Client: The target is a clan AA aspartic protease from the TACK group, possibly just one domain of it: MLKLKIRVCKESRCAEVLGIANSGFIGEEPEILLPQNIVRFVLGEEFSTILVERVLADGSKILMPKSVEVLDVYAVAEDRVVGPVQSHAYVSSGGLTLLNDKLLSGLRISIIDPGEGLWCFRDELGLKVRKGY

The starting binder is a nanobody: QVQLVESGGGLVQAGGSLRLSCAASGRTFSIFYMGWFRQAPGKERDIVAAIEINPGSTYYADSVKGRFTISRDNAKNTVYLQMNSLKPEDTAVYYCNALVGGPGEYGWDLSWGQGTQVTVSS

Predicted complex (target, then binder):
């Protein structure tokens, strides 16, 4: 499992979370799944959502709440911070944070070994290997 | 848990109207949205409409936009589906549902009512 330190911000309100990078979460634009309490802190207690159709793994359909506003998302490493990438948030009722494929691409994340949690930034390919959390 | 009770189904002529109600009880504080799915004979259960409990944004399937209106009464934990200009293809069992916190995918689960039959005669 690859977990990355992620900073999410709206204007001056920021929170840091560990996000799962290799969950199979995909979309057509940068998206992040965030715990509801994190979204409330960053976007406000009464943040706006729309309901978006998703198909679950068992083939059934669900509507998922997705933020109307975008967040600024950063990848935070020990020695550098990459971003922002503007991303909508899907709201989780649990503590889970997932990064979709378009968000990872925008943050320039290269996955080297997802089982061992090894990764680098795109400009570090062949030069540096980082370990996730 | 959340329990959902539908009412208001029945037989109606094409072009007519029906109003469905769904009352929620139990752990209603965990509800993010309530809504309606329908299942016609031989078809998969499909989304009709939904409304978030707070702040109240709505969703409608393309096939019902402009004809159906979902609304809520938060004091009664009840949602309503006003179905106007009904067509024979609206004939289905209509299931109330709620998105609730739980162990399901992304921390969400769906709760379902027992269903109410809507039949639209030509």
């Amino acid at each position: 499992m690859l977990k990355l330190k992620i900073r999410v911000c709206k204007e001056s309100r920021c929170a840091e979370v560990l996000g799962i990078a290799n969950s199979g979460f995909i979309g057509e634009e940068p998206e992040i799944l965030l715990p509801q309490n994190i979204v409330r802190f960053v976007l406000g207690e009464e943040f706006s959502t729309i309901l978006v159709e998703r198909v679950l793994a068992d083939g059934s359909k669900i509507l998922m709440p997705k933020s109307v506003e975008v967040l600024d998302v950063y990848a935070v490493a020990e020695d550098r911070v990459v971003g922002p990438v503007q991303s909508h948030a899907y709201v989780s009722s649990g503590g889970l944070t997932l990064l979709n494929d378009k968000l990872l691409s925008g943050l320039r994340i290269s996955i080297i070994d997802p089982g061992e949690g090894l990764w680098c930034f795109r400009d570090e390919l062949g030069l540096k290997v980082r370990k996730g959390y | 848990q959340v329990q959902l009770v539908e009412s208001g189904g029945g037989l109606v002529q094409a072009g007519g109207s029906l109003r469905l109600s769904c009352a929620a009880s139990g752990r209603t504080f965990s509800i993010f949205y309530m809504g309606w799915f329908r299942q016609a004979p031989g078809k998969e259960r499909d989304i009709v409409a939904a409304i978030e409990i707070n702040p109240g944004s709505t969703y409608y399937a393309d096939s019902v936009k402009g004809r159906f209106t979902i609304s809520r009464d938060n004091a009664k934990n009840t949602v309503y589906l006003q179905m106007n200009s009904l067509k024979p293809e609206d004939t289905a069992v209509y299931y109330c549902n709620a998105l609730v916190g739980g162990p399901g995918e992304y921390g969400w689960d769906l709760s379902w009512g027992q269903g109410t039959q809507v039949t639209v005669s030509s």

How does it sit?

Consultant: Every structure and binding outcome here comes from prediction, not measurement. Numbering is sequential along each chain, not by an antibody scheme.

The binder's Tyr33 in CDR1 and Tyr59 in CDR2 rest against the target's strand residues Leu51 and Leu63, with framework Ile47 also on Leu63. Binder Glu52 hydrogen-bonds to target Thr49, and framework Asp46 forms a salt bridge with target Lys61. CDR3 covers target Ile62, Met64 and Pro65, and its residues 106 to 108 hydrogen-bond along target Val91 to Ser93.

Client: What is your verdict on Y33N in the first round?

Consultant: Strongly unfavourable; predicted binding drops steeply. Besides covering target Leu51 and Leu63, Tyr33 hydrogen-bonds to the Leu63 backbone. With asparagine, no reliable binding position emerges. A short polar side chain probably can neither cover the leucines nor reach that backbone.

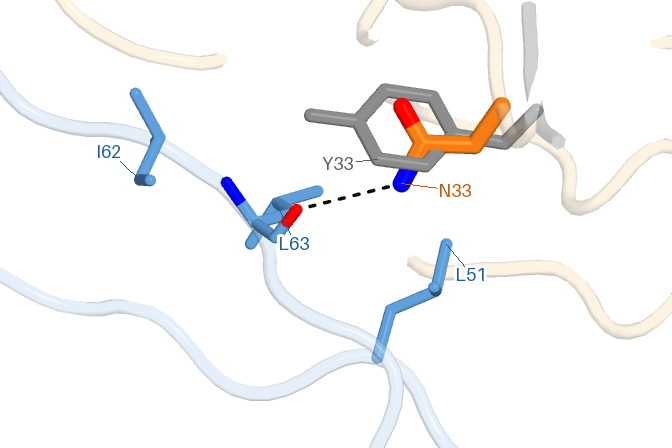
Y33N near target Leu51, Ile62 and Leu63, with the old side chain gray, the new one orange and target residues blue. These views use one predicted model apiece and draw its polar contacts as dashes; the text counts only contacts that most of the models share.

Client: Does L99F with G102R, both in CDR3, retain, exceed or fall short of the starting design's binding?

Consultant: It falls short in the prediction. Phe99 keeps leucine's contact with target Ile62 and adds Met64, while Arg102, like the glycine, only grazes target Ser93. Elsewhere, binder Tyr106 gains target Leu96 but loses Leu33, binder Phe32 leaves Pro65, and binder Glu105 leaves Leu56. The added bulk may unsettle the loops, but this round cannot separate the two replacements.

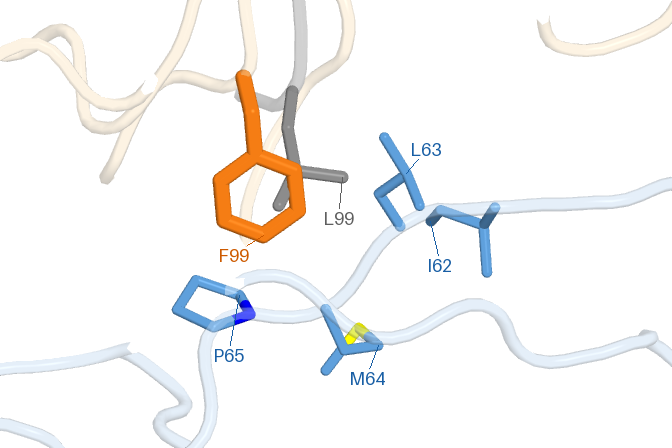
L99F with target Ile62, Leu63, Met64 and Pro65.

Client: Does G107T, in CDR3, make it bind better?

Consultant: No, it is predicted to bind far worse. Gly107 makes a backbone hydrogen bond to target Ser93, and the threonine variant has no dependable docked position. Glycine allows close approach and unusual backbone angles, either of which a branched side chain could prevent.

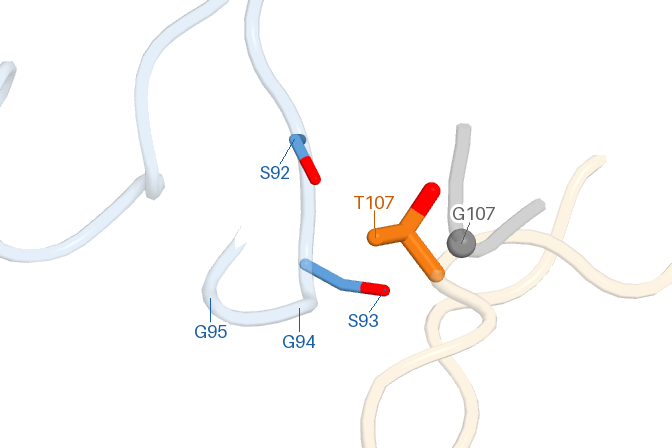
G107T beside target Ser92, Ser93, Gly94 and Gly95.

Client: Is E52Y with Y59I, in CDR2, bad news for binding?

Consultant: Yes, very bad news by the prediction. Glu52 bonds to target Thr49 and touches Leu51, while Tyr59 covers Leu51 and Leu63. The variant cannot be placed with confidence. A ring at 52 might crowd the site, or isoleucine at 59 might leave the leucines exposed.

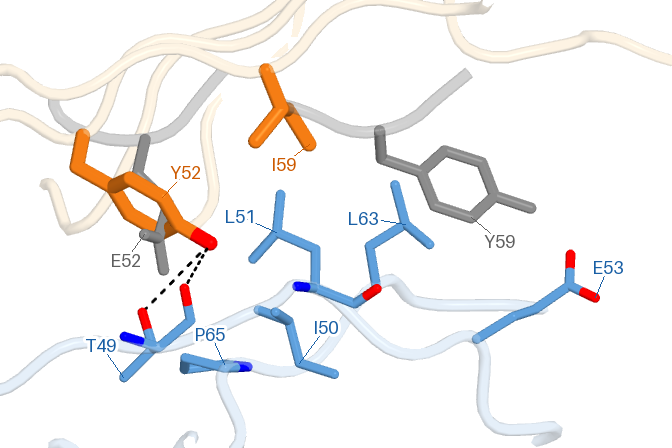
E52Y and Y59I near target Thr49, Leu51, Glu53 and Leu63.

Client: Does Y33M bring about stronger binding than the best design so far?

Consultant: No, modelled binding weakens sharply, and the arrangement of the complex becomes uncertain. Methionine is hydrophobic enough for target Leu51 and Leu63, but lacks tyrosine's flat ring and hydroxyl. Hydrophobicity alone seems insufficient here.

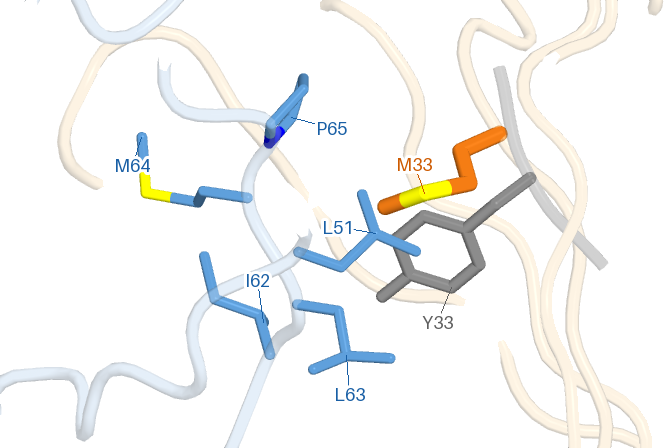
Y33M with target Leu51 and Ile62 through Pro65.

Client: Is the variant with E52W and Y106N predicted to bind more strongly?

Consultant: No, it appears to bind much more weakly, with no trustworthy complex. Tryptophan removes the carboxylate facing target Thr49. Asparagine removes the CDR3 ring that lies against target Leu33, Met64 and Leu98, a hydrophobic patch ill suited to a small amide. Either could be responsible.

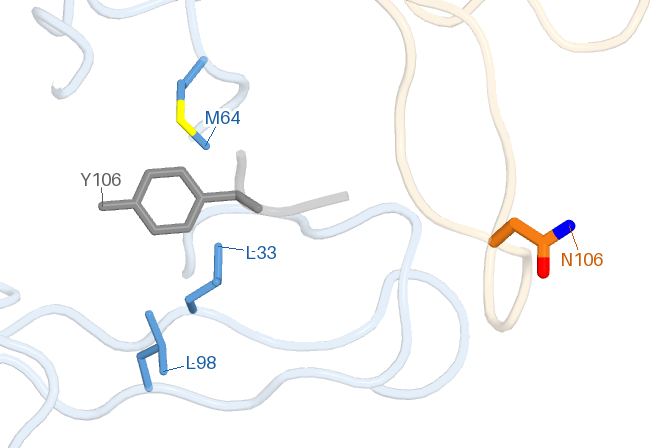
Y106N, overlaid on the earlier design's pose, with target Leu33, Met64 and Leu98.

Client: What verdict would you give E105Y, in CDR3?

Consultant: Favourable; predicted binding goes up. Glu105 touches target Leu56 and hydrogen-bonds to the Ala57 backbone. Tyrosine gives up that bond, keeps Leu56 and also reaches Ile62 and Met64. A ring probably suits these hydrophobic neighbours better than a charge does. This becomes the best design so far, and later rounds build on it.

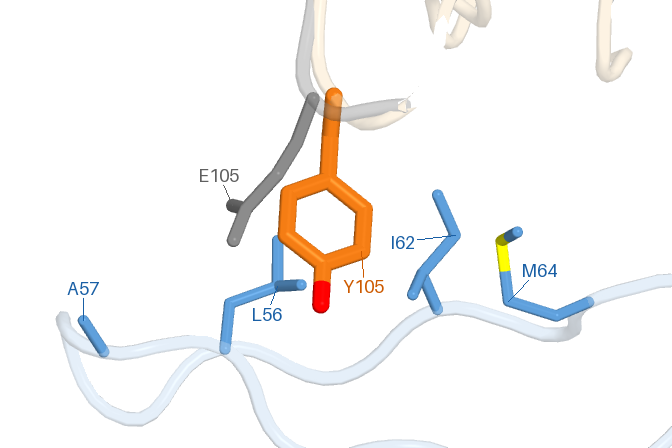
E105Y among target Leu56, Ala57, Ile62 and Met64.

Client: How does Y33F compare with that design?

Consultant: It falls far short in predicted binding, and no convincing placement is found. Phenylalanine keeps the ring that covers target Leu51 and Leu63 and removes only the hydroxyl. Along with the asparagine and methionine results, that suggests the hydrogen bond to the Leu63 backbone is a key anchor.

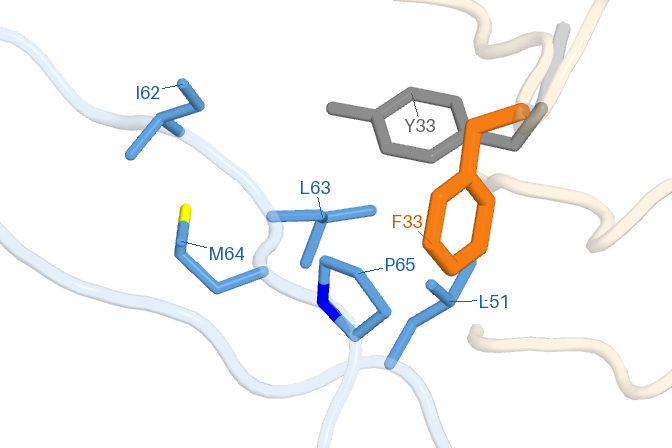
Y33F, overlaid on the earlier design's pose, with target Leu51 and Ile62 through Pro65.

Client: Does A50P, in CDR2, improve binding?

Consultant: No, it is expected to bind much worse. Ala50 only brushes target Leu51 and Leu63, so lost contacts hardly explain why the proline variant has no credible docking. Proline lacks a backbone NH and restricts the chain, so it may distort the binder's own strand.

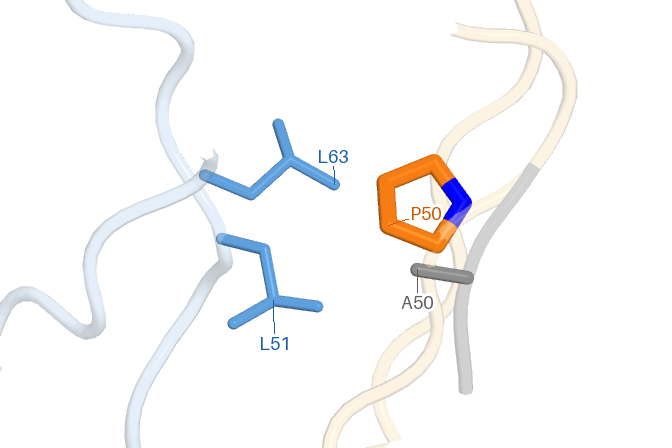
A50P, overlaid on the earlier design's pose, near target Leu51 and Leu63.

Client: Is F32W in CDR1, together with Y59W, bad news?

Consultant: No, it is good news for predicted binding. Phe32 touches target Pro65, whereas Trp32 spreads over Gln36, Phe47, Pro65 and Val91. Trp59 keeps Leu51 and Leu63, and leans on Glu53 in place of the hydrogen bond Tyr59 makes to it in the preceding design. The larger rings plausibly bury more surface, though neither can take the credit alone. Both are carried forward.

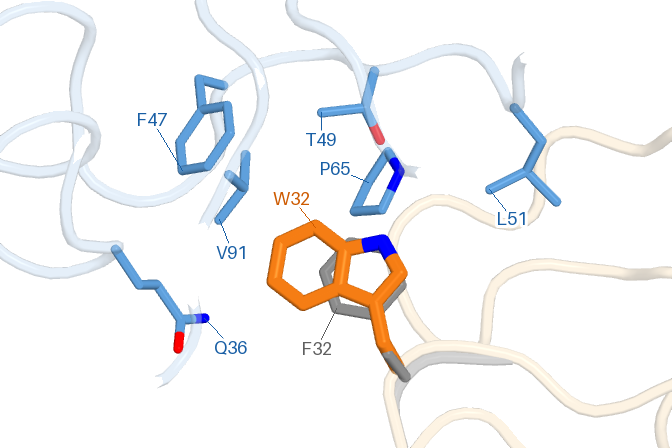
F32W with target Gln36, Phe47, Pro65 and Val91 among the surrounding residues.

Client: Does G102Y bring about stronger binding?

Consultant: No, computed binding weakens greatly. Gly102 just skims target Ser93, and tyrosine finds no lasting partner. Meanwhile binder Tyr105 loses target Leu56, and binder Tyr106 loses Leu33 and Met64. Glycine may let CDR3 take the shape that positions those rings, which would also fit the earlier round containing G102R.

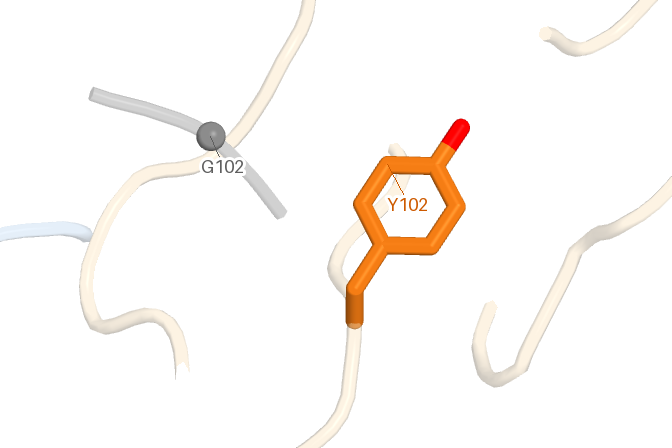
G102Y, with the old binder overlaid on the new pose and no target residue near enough to be drawn.

Client: Is the E52D variant predicted to bind more strongly?

Consultant: No, it appears to bind far more weakly. Aspartate keeps the charge and the hydrogen bond to target Thr49, but loses glutamate's close packing against Thr49 and Leu51. Binder Tyr105 also slips off target Leu56. Glutamate's extra methylene seems to matter for reach and fit.

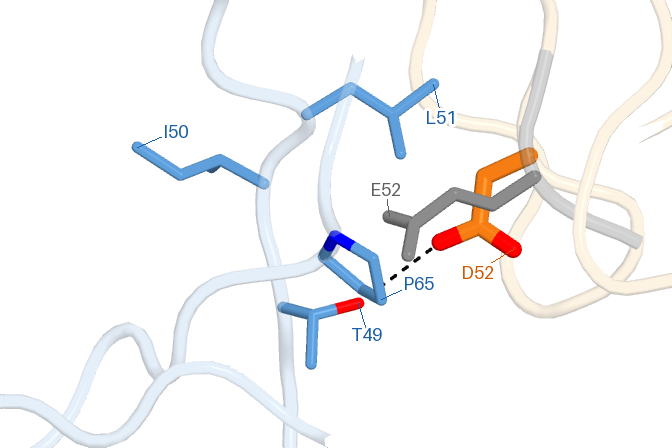
E52D with target Thr49, Ile50, Leu51 and Pro65.

Client: What is the verdict on L99F as the only replacement in the best design so far?

Consultant: Strongly unfavourable; predicted binding falls a long way. Phe99 keeps target Ile62 and adds Pro65, but the whole binder shifts. Binder Trp108 gains Ile62, while Tyr105 loses Leu56 and Tyr106 loses Leu33 and Met64. The ring probably wedges into a space sized for leucine, and may have contributed to the earlier setback with G102R.

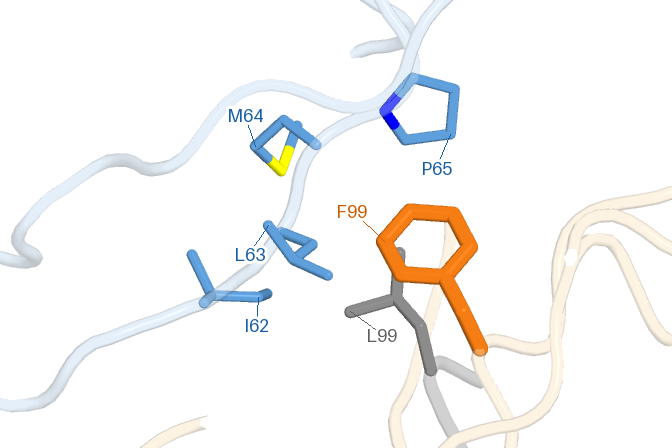
L99F beside target Ile62, Leu63, Met64 and Pro65.

Client: Does Y106I with G107S retain, exceed or fall short of the best design so far?

Consultant: It falls far short in the model. Ile106 keeps target Met64 but loses Leu33, Leu98 and the backbone hydrogen bond to Ser92. Ser107 loses glycine's bond to Ser93 and only grazes Ser93 and Gly94. Binder Tyr105 also leaves Leu56, and Trp108 leaves Met64. This stretch of CDR3 seems to loosen, though the blame cannot be divided between the replacements.

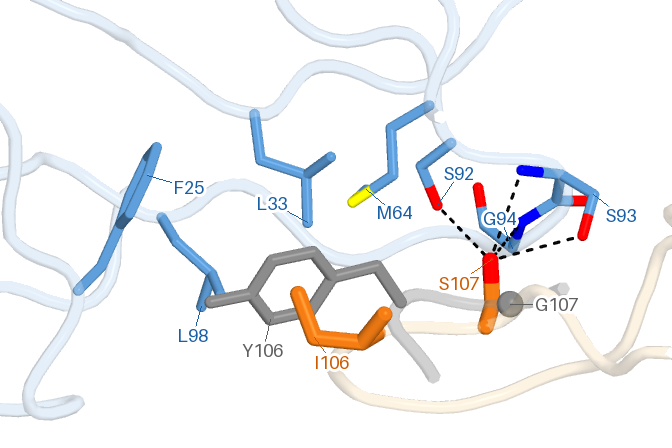
Y106I and G107S with nearby target residues, including Leu33, Met64, Ser92, Ser93 and Leu98.

Client: Does Y106F make it bind better?

Consultant: Yes, predicted binding goes up. Phenylalanine keeps target Leu33, Met64 and Leu98, preserves the backbone bond to Ser92, and adds Phe25 and Tyr90. Binder Leu99 moves from target Ile62 to Met64. Unlike at position 33, the hydroxyl here has no apparent bonding partner, so removing it probably lets the ring settle into the hydrophobic pocket. This replacement is kept.

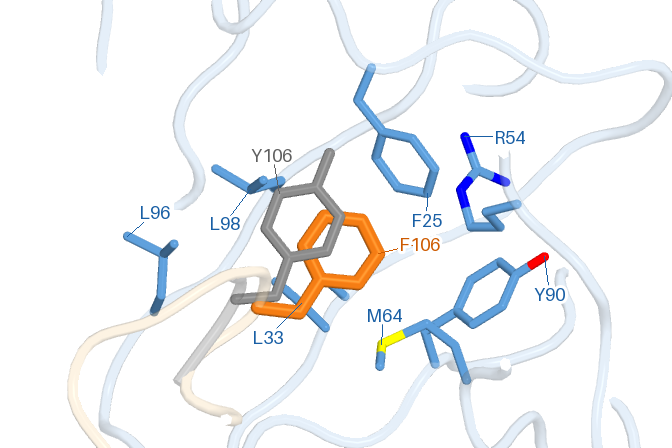
Y106F among target residues including Phe25, Leu33, Met64, Tyr90 and Leu98.

Client: Which design is best overall?

Consultant: The one combining F32W, Y59W, E105Y and Y106F: QVQLVESGGGLVQAGGSLRLSCAASGRTFSIWYMGWFRQAPGKERDIVAAIEINPGSTWYADSVKGRFTISRDNAKNTVYLQMNSLKPEDTAVYYCNALVGGPGYFGWDLSWGQGTQVTVSS

It is predicted to bind far better than the start, with a confidently modelled interface.

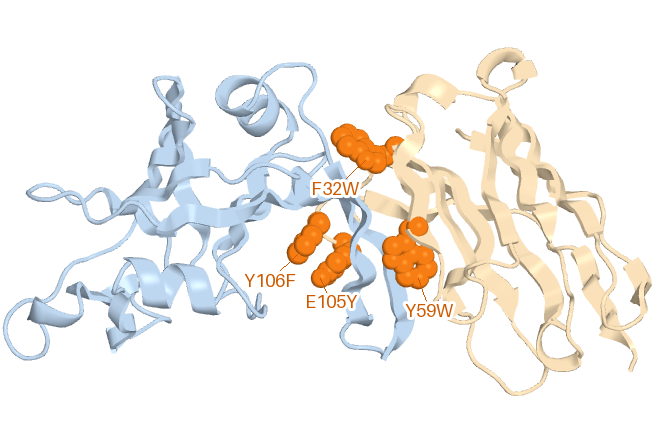
The whole final complex, with the target pale blue, the binder pale orange and side chains that differ from the start as orange spheres.

Client: So what does this target want from a binder?

Consultant: The predictions favour aromatic cover of its hydrophobic strands, held by precise hydrogen bonds. Binder position 106 does best with phenylalanine in the pocket around target Leu33, Met64 and Leu98. Tyrosine at 105 covers Leu56, Ile62 and Met64, and in the final model also bonds to Arg54. Tryptophans at 32 and 59, favoured as a pair, cover the Pro65 area and the Leu51 and Leu63 face. Binder Trp108 against target Val91 to Ser93, Ile47 against Leu63 and the Asp46 salt bridge to Lys61 are present at both start and finish, but are never varied.

The predictions also favour keeping the binder's Tyr33 with its hydroxyl, Glu52 at full length, Leu99, and the glycines at 102 and 107. They disfavour proline at 50, phenylalanine at 99 and bulk in place of those glycines. Above all, they warn against trading a new contact for the fit of the CDR3 rings against the target.